Sequence edits to a nanobody against a Nocardia acyl carrier protein

Target, acyl carrier protein from Nocardia: MDTVEKIRVIVAEQSGRPLGDIGPYSDLMTDLGLDSLQIVEIFVQVEDACGVRIPEKDTAGWRTVGDIVNYVVAKVN

Starting nanobody (both chains are numbered sequentially, without an antibody numbering scheme): QVQLVETGGGLVQPGGSLRLSCTASGFTFSIYWLTWYRQAPGKQRELVAVIESNPPNGNYTDSVRGRFTISRDNTKNMVYLQMNSLKPEDTAVYYCNVFNYDSWGQGTQVTVSS

In silico complex, binder last:
Amino acid sequence: MDTVEKIRVIVAEQSGRPLGDIGPYSDLMTDLGLDSLQIVEIFVQVEDACGVRIPEKDTAGWRTVGDIVNYVVAKVN
Amino acid sequence: QVQLVETGGGLVQPGGSLRLSCTASGFTFSIYWLTWYRQAPGKQRELVAVIESNPPNGNYTDSVRGRFTISRDNTKNMVYLQMNSLKPEDTAVYYCNVFNYDSWGQGTQVTVSS
Repeated sequence: MDTVEKIRVIVAEQSGRPLGDIGPYSDLMTDLGLDSLQIVEIFVQVEDACGVRIPEKDTAGWRTVGDIVNYVVAKVN
Repeated sequence: QVQLVETGGGLVQPGGSLRLSCTASGFTFSIYWLTWYRQAPGKQRELVAVIESNPPNGNYTDSVRGRFTISRDNTKNMVYLQMNSLKPEDTAVYYCNVFNYDSWGQGTQVTVSS
């Protein structure tokens, strides 16, 4: 499973939404209804599954699934 | 540089209560989400609670919801975890942190045992 798909699956599982609802412009809180605990858990699971570190300083202004995907893809290459 | 110091752990009986405190320095405390994690022996560290910055809403894992309350005092740079109705499975070292920061304090041991 590629990196983008791993992230989309993690977000779908945490939000309880179908995978097809998870797109790059999906706002984590307003579109997907995630709370802060679920968002922190997503970051933990993404770091583990993708072998990356996402320091808090790099997450400023993040709102969407695409923000996570773009960062992680750049880190893995 | 961020520094985090956890206190308030101890030995309590099942059904008991503890209040954990975390003092924080080296960052602008009031604008960050703050977290509590715990790590039981032989297990991975797990997220327990998160408190948002403004408004300071708390969110919890299912295993502690209704029993634990996270709170913050921005004037004292403190985050707290009030733990009620403690169970043996709550036994762990508890750590506070700033959302997704990669450095940890020493933690504070909570032991729930009869």

All structures and binding outcomes below are computed predictions, and none comes from an experiment.

1. The mutant N100L replaces a polar CDR3 residue with a hydrophobic one. The starting design, which is the current lead, has no reliably modelled position on the target, so N100 has no known partners. The mutant ranks lower and is dropped. It is not placed reliably either, leaving no contacts to explain the result.

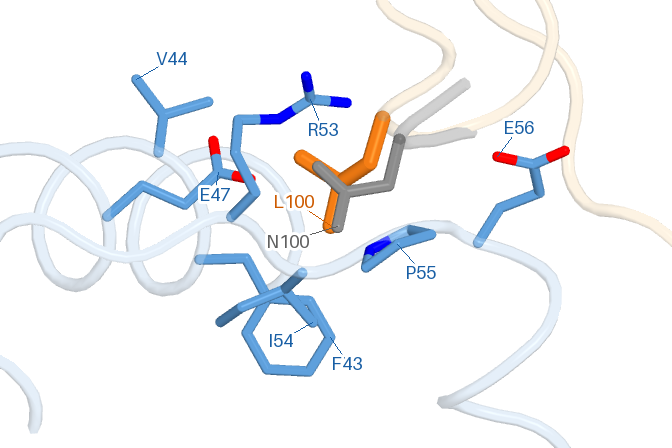
N100L near target F43, V44 and E47, with the old side chain in gray, the new one in orange and target residues in blue. Throughout, dashed lines are the polar contacts of just the one model drawn; the description keeps to bonds found in a majority of the models.

2. N59E + F99N adds a negative charge to CDR2 and exchanges a CDR3 aromatic ring for a small amide. Neither original residue has assignable contacts. The pair is predicted to impair binding and is not kept. How the nanobody sits remains unresolved.

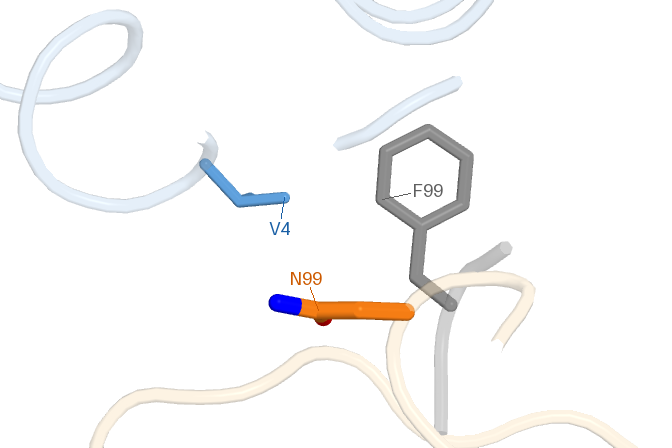
F99N near target V4, with the earlier binder superimposed on the mutant's pose.

3. F99D + N100S + Y101N makes a stretch of CDR3, whose partners are undefined, smaller and more polar. This mutant ranks lower than the current lead and is discarded. No dependable interface emerges, so losing aromatic surface is only a possible cause.

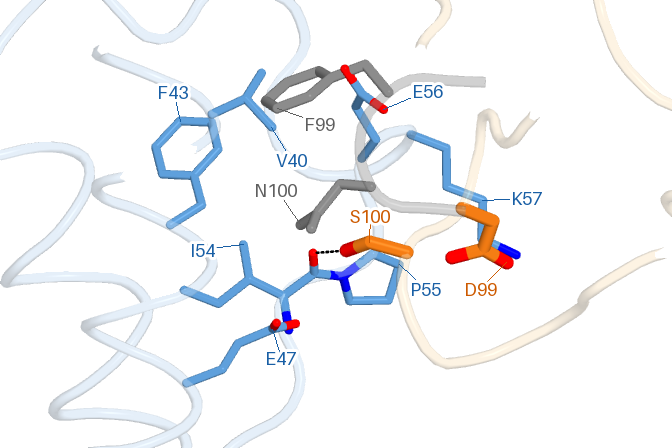
N100S and F99D with target V40, F43, E47 and I54 to K57.

4. F99V + N100Y shrinks one CDR3 side chain and puts a ring on the next, again at positions without established contacts. The edits are predicted to impair binding, and the starting design stays. The model offers no settled arrangement from which to infer why.

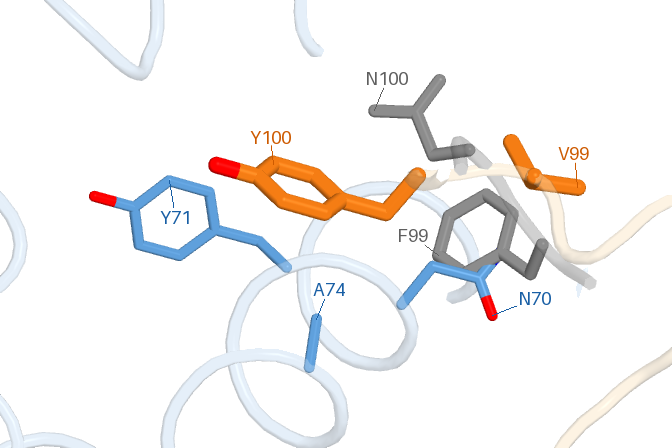
N100Y and F99V near target N70, Y71 and A74, with the earlier binder superimposed on the mutant's pose.

5. N59Y places a large aromatic residue in CDR2, where the asparagine has no identifiable partner. It ranks lower and is set aside. The placement of the binder is still too uncertain to suggest a reason.

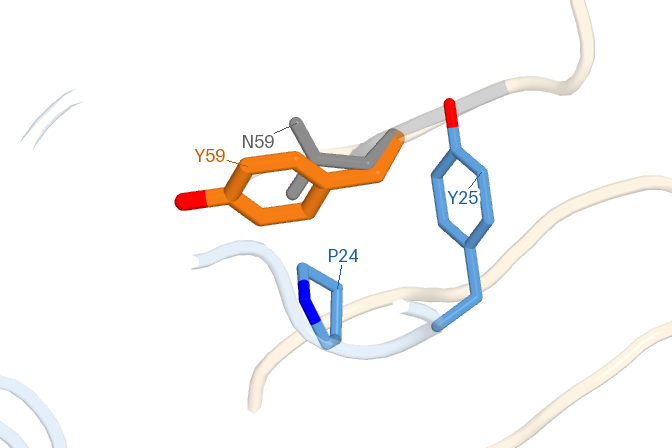
N59Y near target P24 and Y25, with the earlier binder superimposed on the mutant's pose.

6. Y32S + F99M removes aromatic rings from CDR1 and CDR3, neither with defined contacts. The mutant ranks higher and becomes the current lead. The nanobody now takes up a credible position, with M99 lying against target V40, F43 and E56, all in helices, and S32 grazing target E56. Flexible methionine may fit this largely hydrophobic surface more readily than a rigid ring, and serine may relieve crowding, but neither edit can be credited alone.

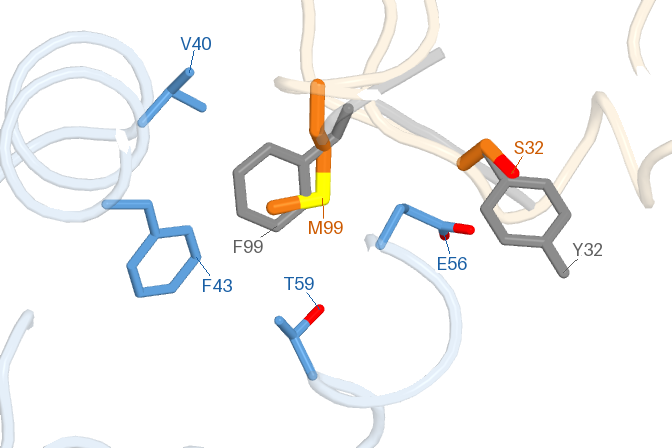
F99M and Y32S with target V40, F43, E56 and T59.

7. Y101D changes a CDR3 tyrosine that only brushes R53, in a target loop. The edit is predicted to improve binding greatly and joins Y32S + F99M in the current lead. D101 makes just as slight a contact with R53, so direct contacts do not explain the gain. Longer-range attraction to the arginine or a more favorable CDR3 shape may contribute.

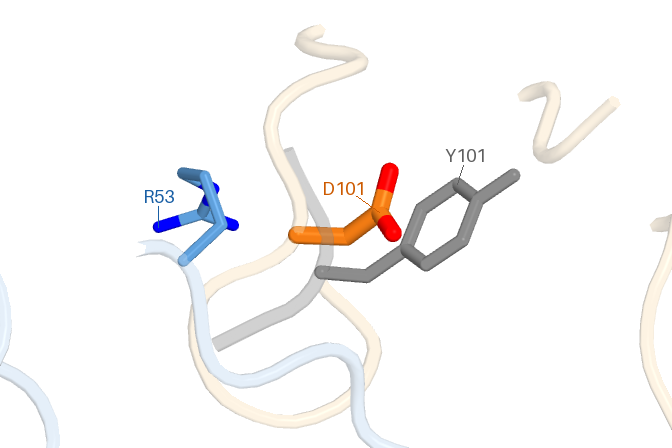
Y101D beside target R53.

8. T35N + V50I + E52D alters residues facing one target helix. Binder T35 in CDR1 rests on target V40, while in CDR2, V50 contacts target S36, L37 and V40, and E52 hydrogen-bonds to target S36. The mutant ranks far lower and is dropped. It no longer has a well-defined binding position. The shorter aspartate may fail to reach S36, isoleucine may crowd the helix, or asparagine may be too polar beside V40.

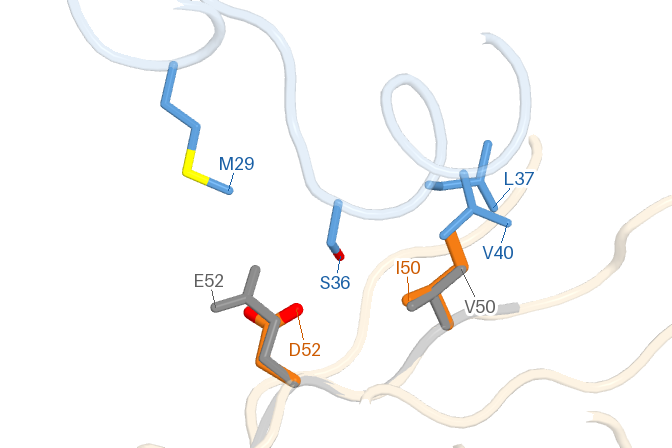
V50I and E52D with target M29, S36, L37 and V40, the mutant superimposed on the earlier design's pose.

9. L34M + M99F + N100L combines an edit at CDR1 L34, which has no persistent target contact, with changes in CDR3. There, M99 lies against target V40, F43 and E56, and N100 touches target V44 and hydrogen-bonds to target E47. The combination is predicted to impair binding severely and is not carried forward. M34 stays off the target, and F99 keeps the methionine's partners while adding target T59. L100 leaves V44 and E47 for target F43 and I54, with a backbone hydrogen bond to R53. The restored ring may push CDR3 into a poorer register, although M34 could also disturb the nanobody's core.

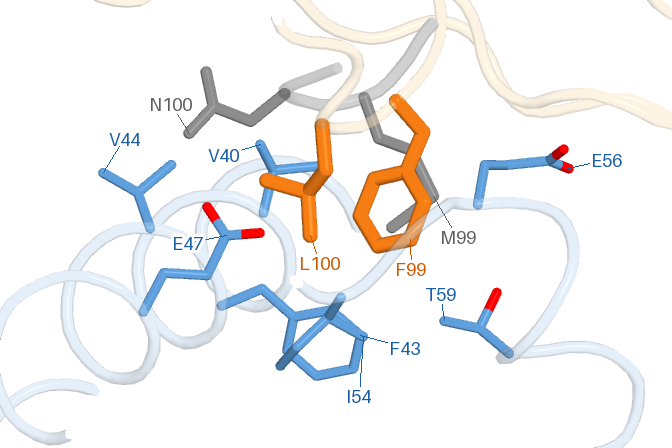
M99F and N100L with target V40, F43, V44, E47, I54, E56 and T59.

10. V50S + M99L edits CDR2 V50, which covers target S36, L37 and V40, and CDR3 M99, which meets target V40, F43 and E56. The mutant ranks far lower, leaving the current lead unchanged. Its placement on the target becomes uncertain. Serine gives up hydrophobic surface and branched leucine may not follow methionine's path, so either could spoil the fit around V40.

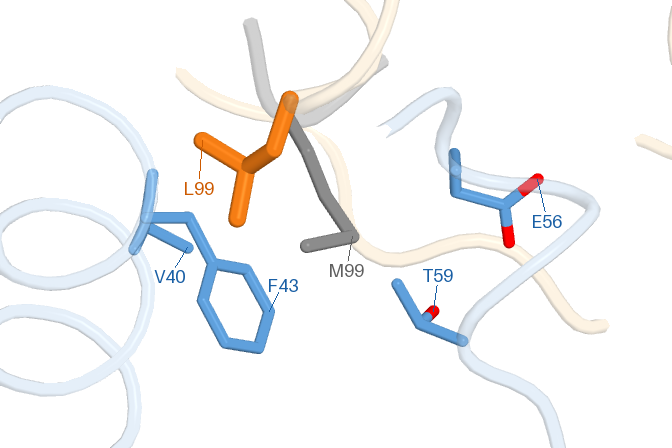
M99L with target V40, F43, E56 and T59, the mutant superimposed on the earlier design's pose.

11. N100D + D101K + D102W rearranges the charges of CDR3. N100 contacts target V44 and E47, D101 grazes target R53, and D102 forms a salt bridge with that arginine. A large drop in predicted binding follows, and the edits are discarded. No reliable complex remains. Electrostatics offers a likely reason, since the mutant puts an acid near E47 and a base near R53 while removing the salt-bridging carboxylate.

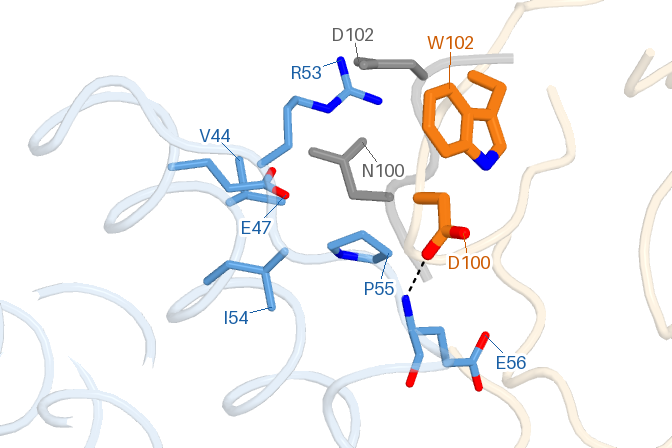
N100D and D102W with target V44, E47 and R53 to E56.

12. T35N + M99N puts amides in place of binder T35, which rests on target V40, and M99, which touches target V40, F43 and E56. This mutant ranks far lower and is not kept. The model loses its defined binding arrangement, plausibly because asparagine is costly to bury against valine and phenylalanine. T35N also appears in mutant 8, but is isolated in neither case.

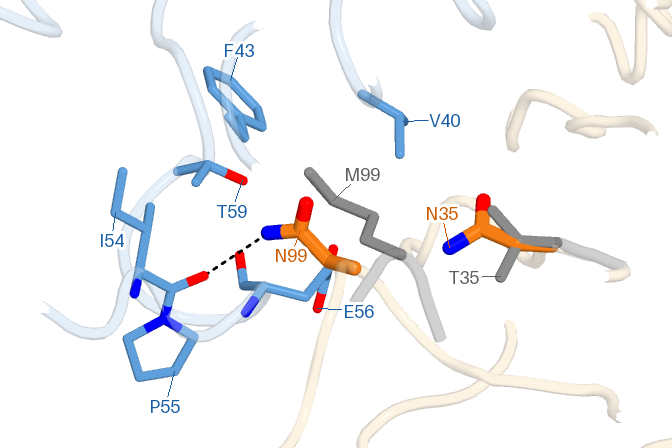
M99N and T35N with target V40, F43, I54, P55, E56 and T59.

13. G58A adds a methyl group to a CDR2 glycine that has no lasting contact with the target. The mutant ranks about level with the current lead, which is retained. A58 also stays clear of the target, and the loop apparently tolerates the small side chain.

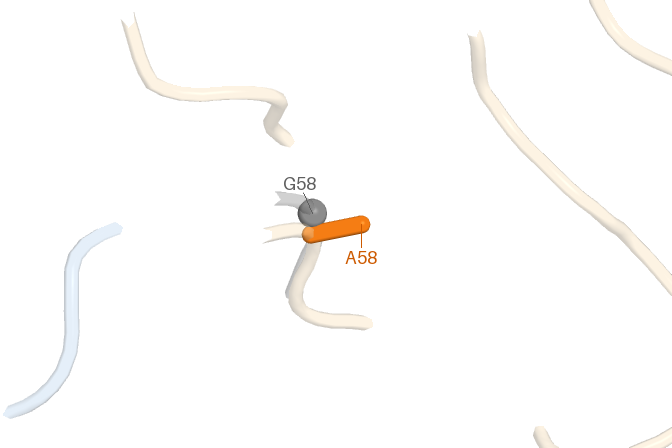
G58A, with no target residue close enough to be drawn.

14. V50M + D101E lengthens CDR2 V50, which sits on target S36, L37 and V40, and CDR3 D101, at the fringe of target R53. The edits are predicted to impair binding sharply and are dropped. The binder can no longer be placed with confidence. Isoleucine, serine and methionine at position 50 all accompany large losses, suggesting a space sized for valine. Each comes with other edits, however, and the longer acid at 101 could be responsible here.

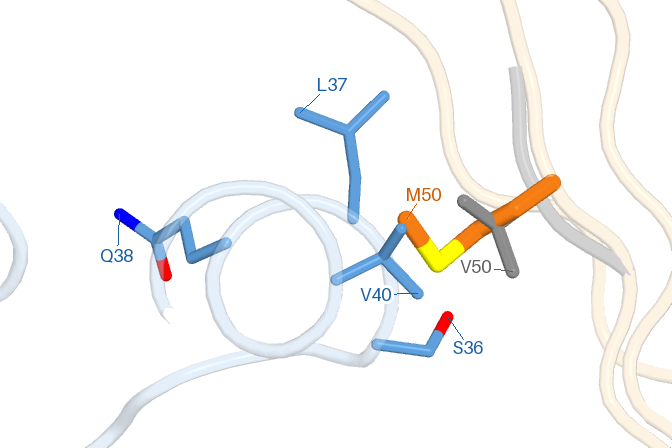
V50M with target S36, L37, Q38 and V40, the mutant superimposed on the earlier design's pose.

15. I31S + N57I + N100L touches each CDR. I31 skims target E56, N57 has no regular partner, and N100 contacts target V44 and hydrogen-bonds to target E47. The mutant ranks higher and becomes the current lead with all its edits. Neither S31 nor I57 makes a steady contact, whereas L100 lies against target F43, V44 and E47, trading the hydrogen bond for wider hydrophobic contact. That trade may explain the gain, though the other edits could matter too. N100L is also present in the lower-ranking mutants 1 and 9, both with F99, so any benefit may depend on having methionine next to it.

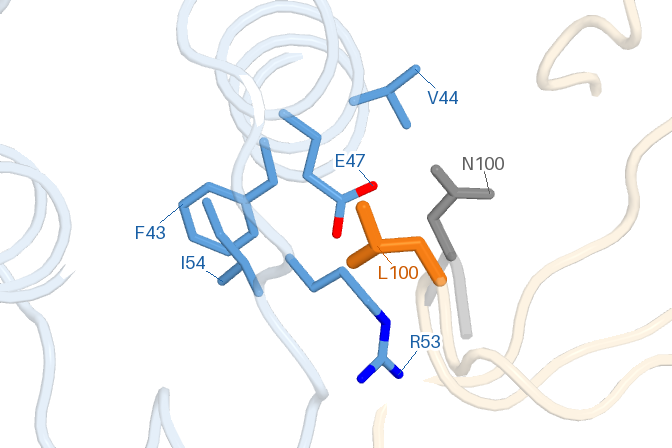
N100L with target F43, V44, E47, R53 and I54.

16. D102G removes the CDR3 side chain that lies against target R53 and forms a salt bridge with it. The edit is predicted to impair binding and is not adopted. G102 retains only a glancing contact with R53, and binder T35 loses its contact with target V40. The missing charge pair is the likely cause, and a more flexible loop may also loosen the fit elsewhere.

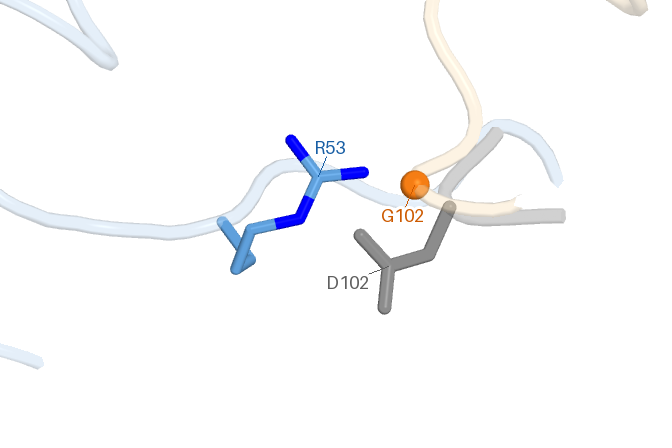
D102G beside target R53.

The best design overall is mutant 15, which carries I31S + Y32S + N57I + F99M + N100L + Y101D. It ranks far higher than the starting nanobody, and its interface is predicted with moderate confidence.

Final sequence: QVQLVETGGGLVQPGGSLRLSCTASGFTFSSSWLTWYRQAPGKQRELVAVIESNPPIGNYTDSVRGRFTISRDNTKNMVYLQMNSLKPEDTAVYYCNVMLDDSWGQGTQVTVSS

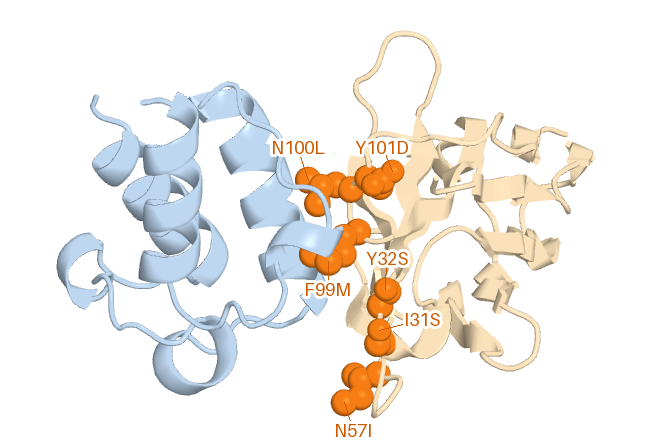
The final complex, with the target in pale blue, the binder in pale orange and side chains that differ from the start as orange spheres.

The predictions favor a binder that covers the hydrophobic helical face formed by target L37, I39, V40, F43 and V44. Binder W33 contacts target M29, S36, I39 and V40, and binder T35, V50 and framework L47 close in around V40, with framework T61 on target L37. In CDR3, the favored combination is flexible methionine at 99 against target V40 and F43, with leucine at 100 against F43 and V44.

Around this patch, the models favor polar partners. Binder E52 and N59 hydrogen-bond to target S36, and binder S32 to target E56, which binder V98 also touches. Near target R53 they favor aspartates: D102 supplies the salt bridge, and D101 gives a large predicted gain despite little direct contact.

The clearest things to avoid are tyrosine at binder position 101 and loss of the acid at 102. Evidence from combined edits also argues against resizing V50, placing asparagine at 35, putting aromatic, branched or polar residues at 99, and bringing like charges toward target E47 and R53.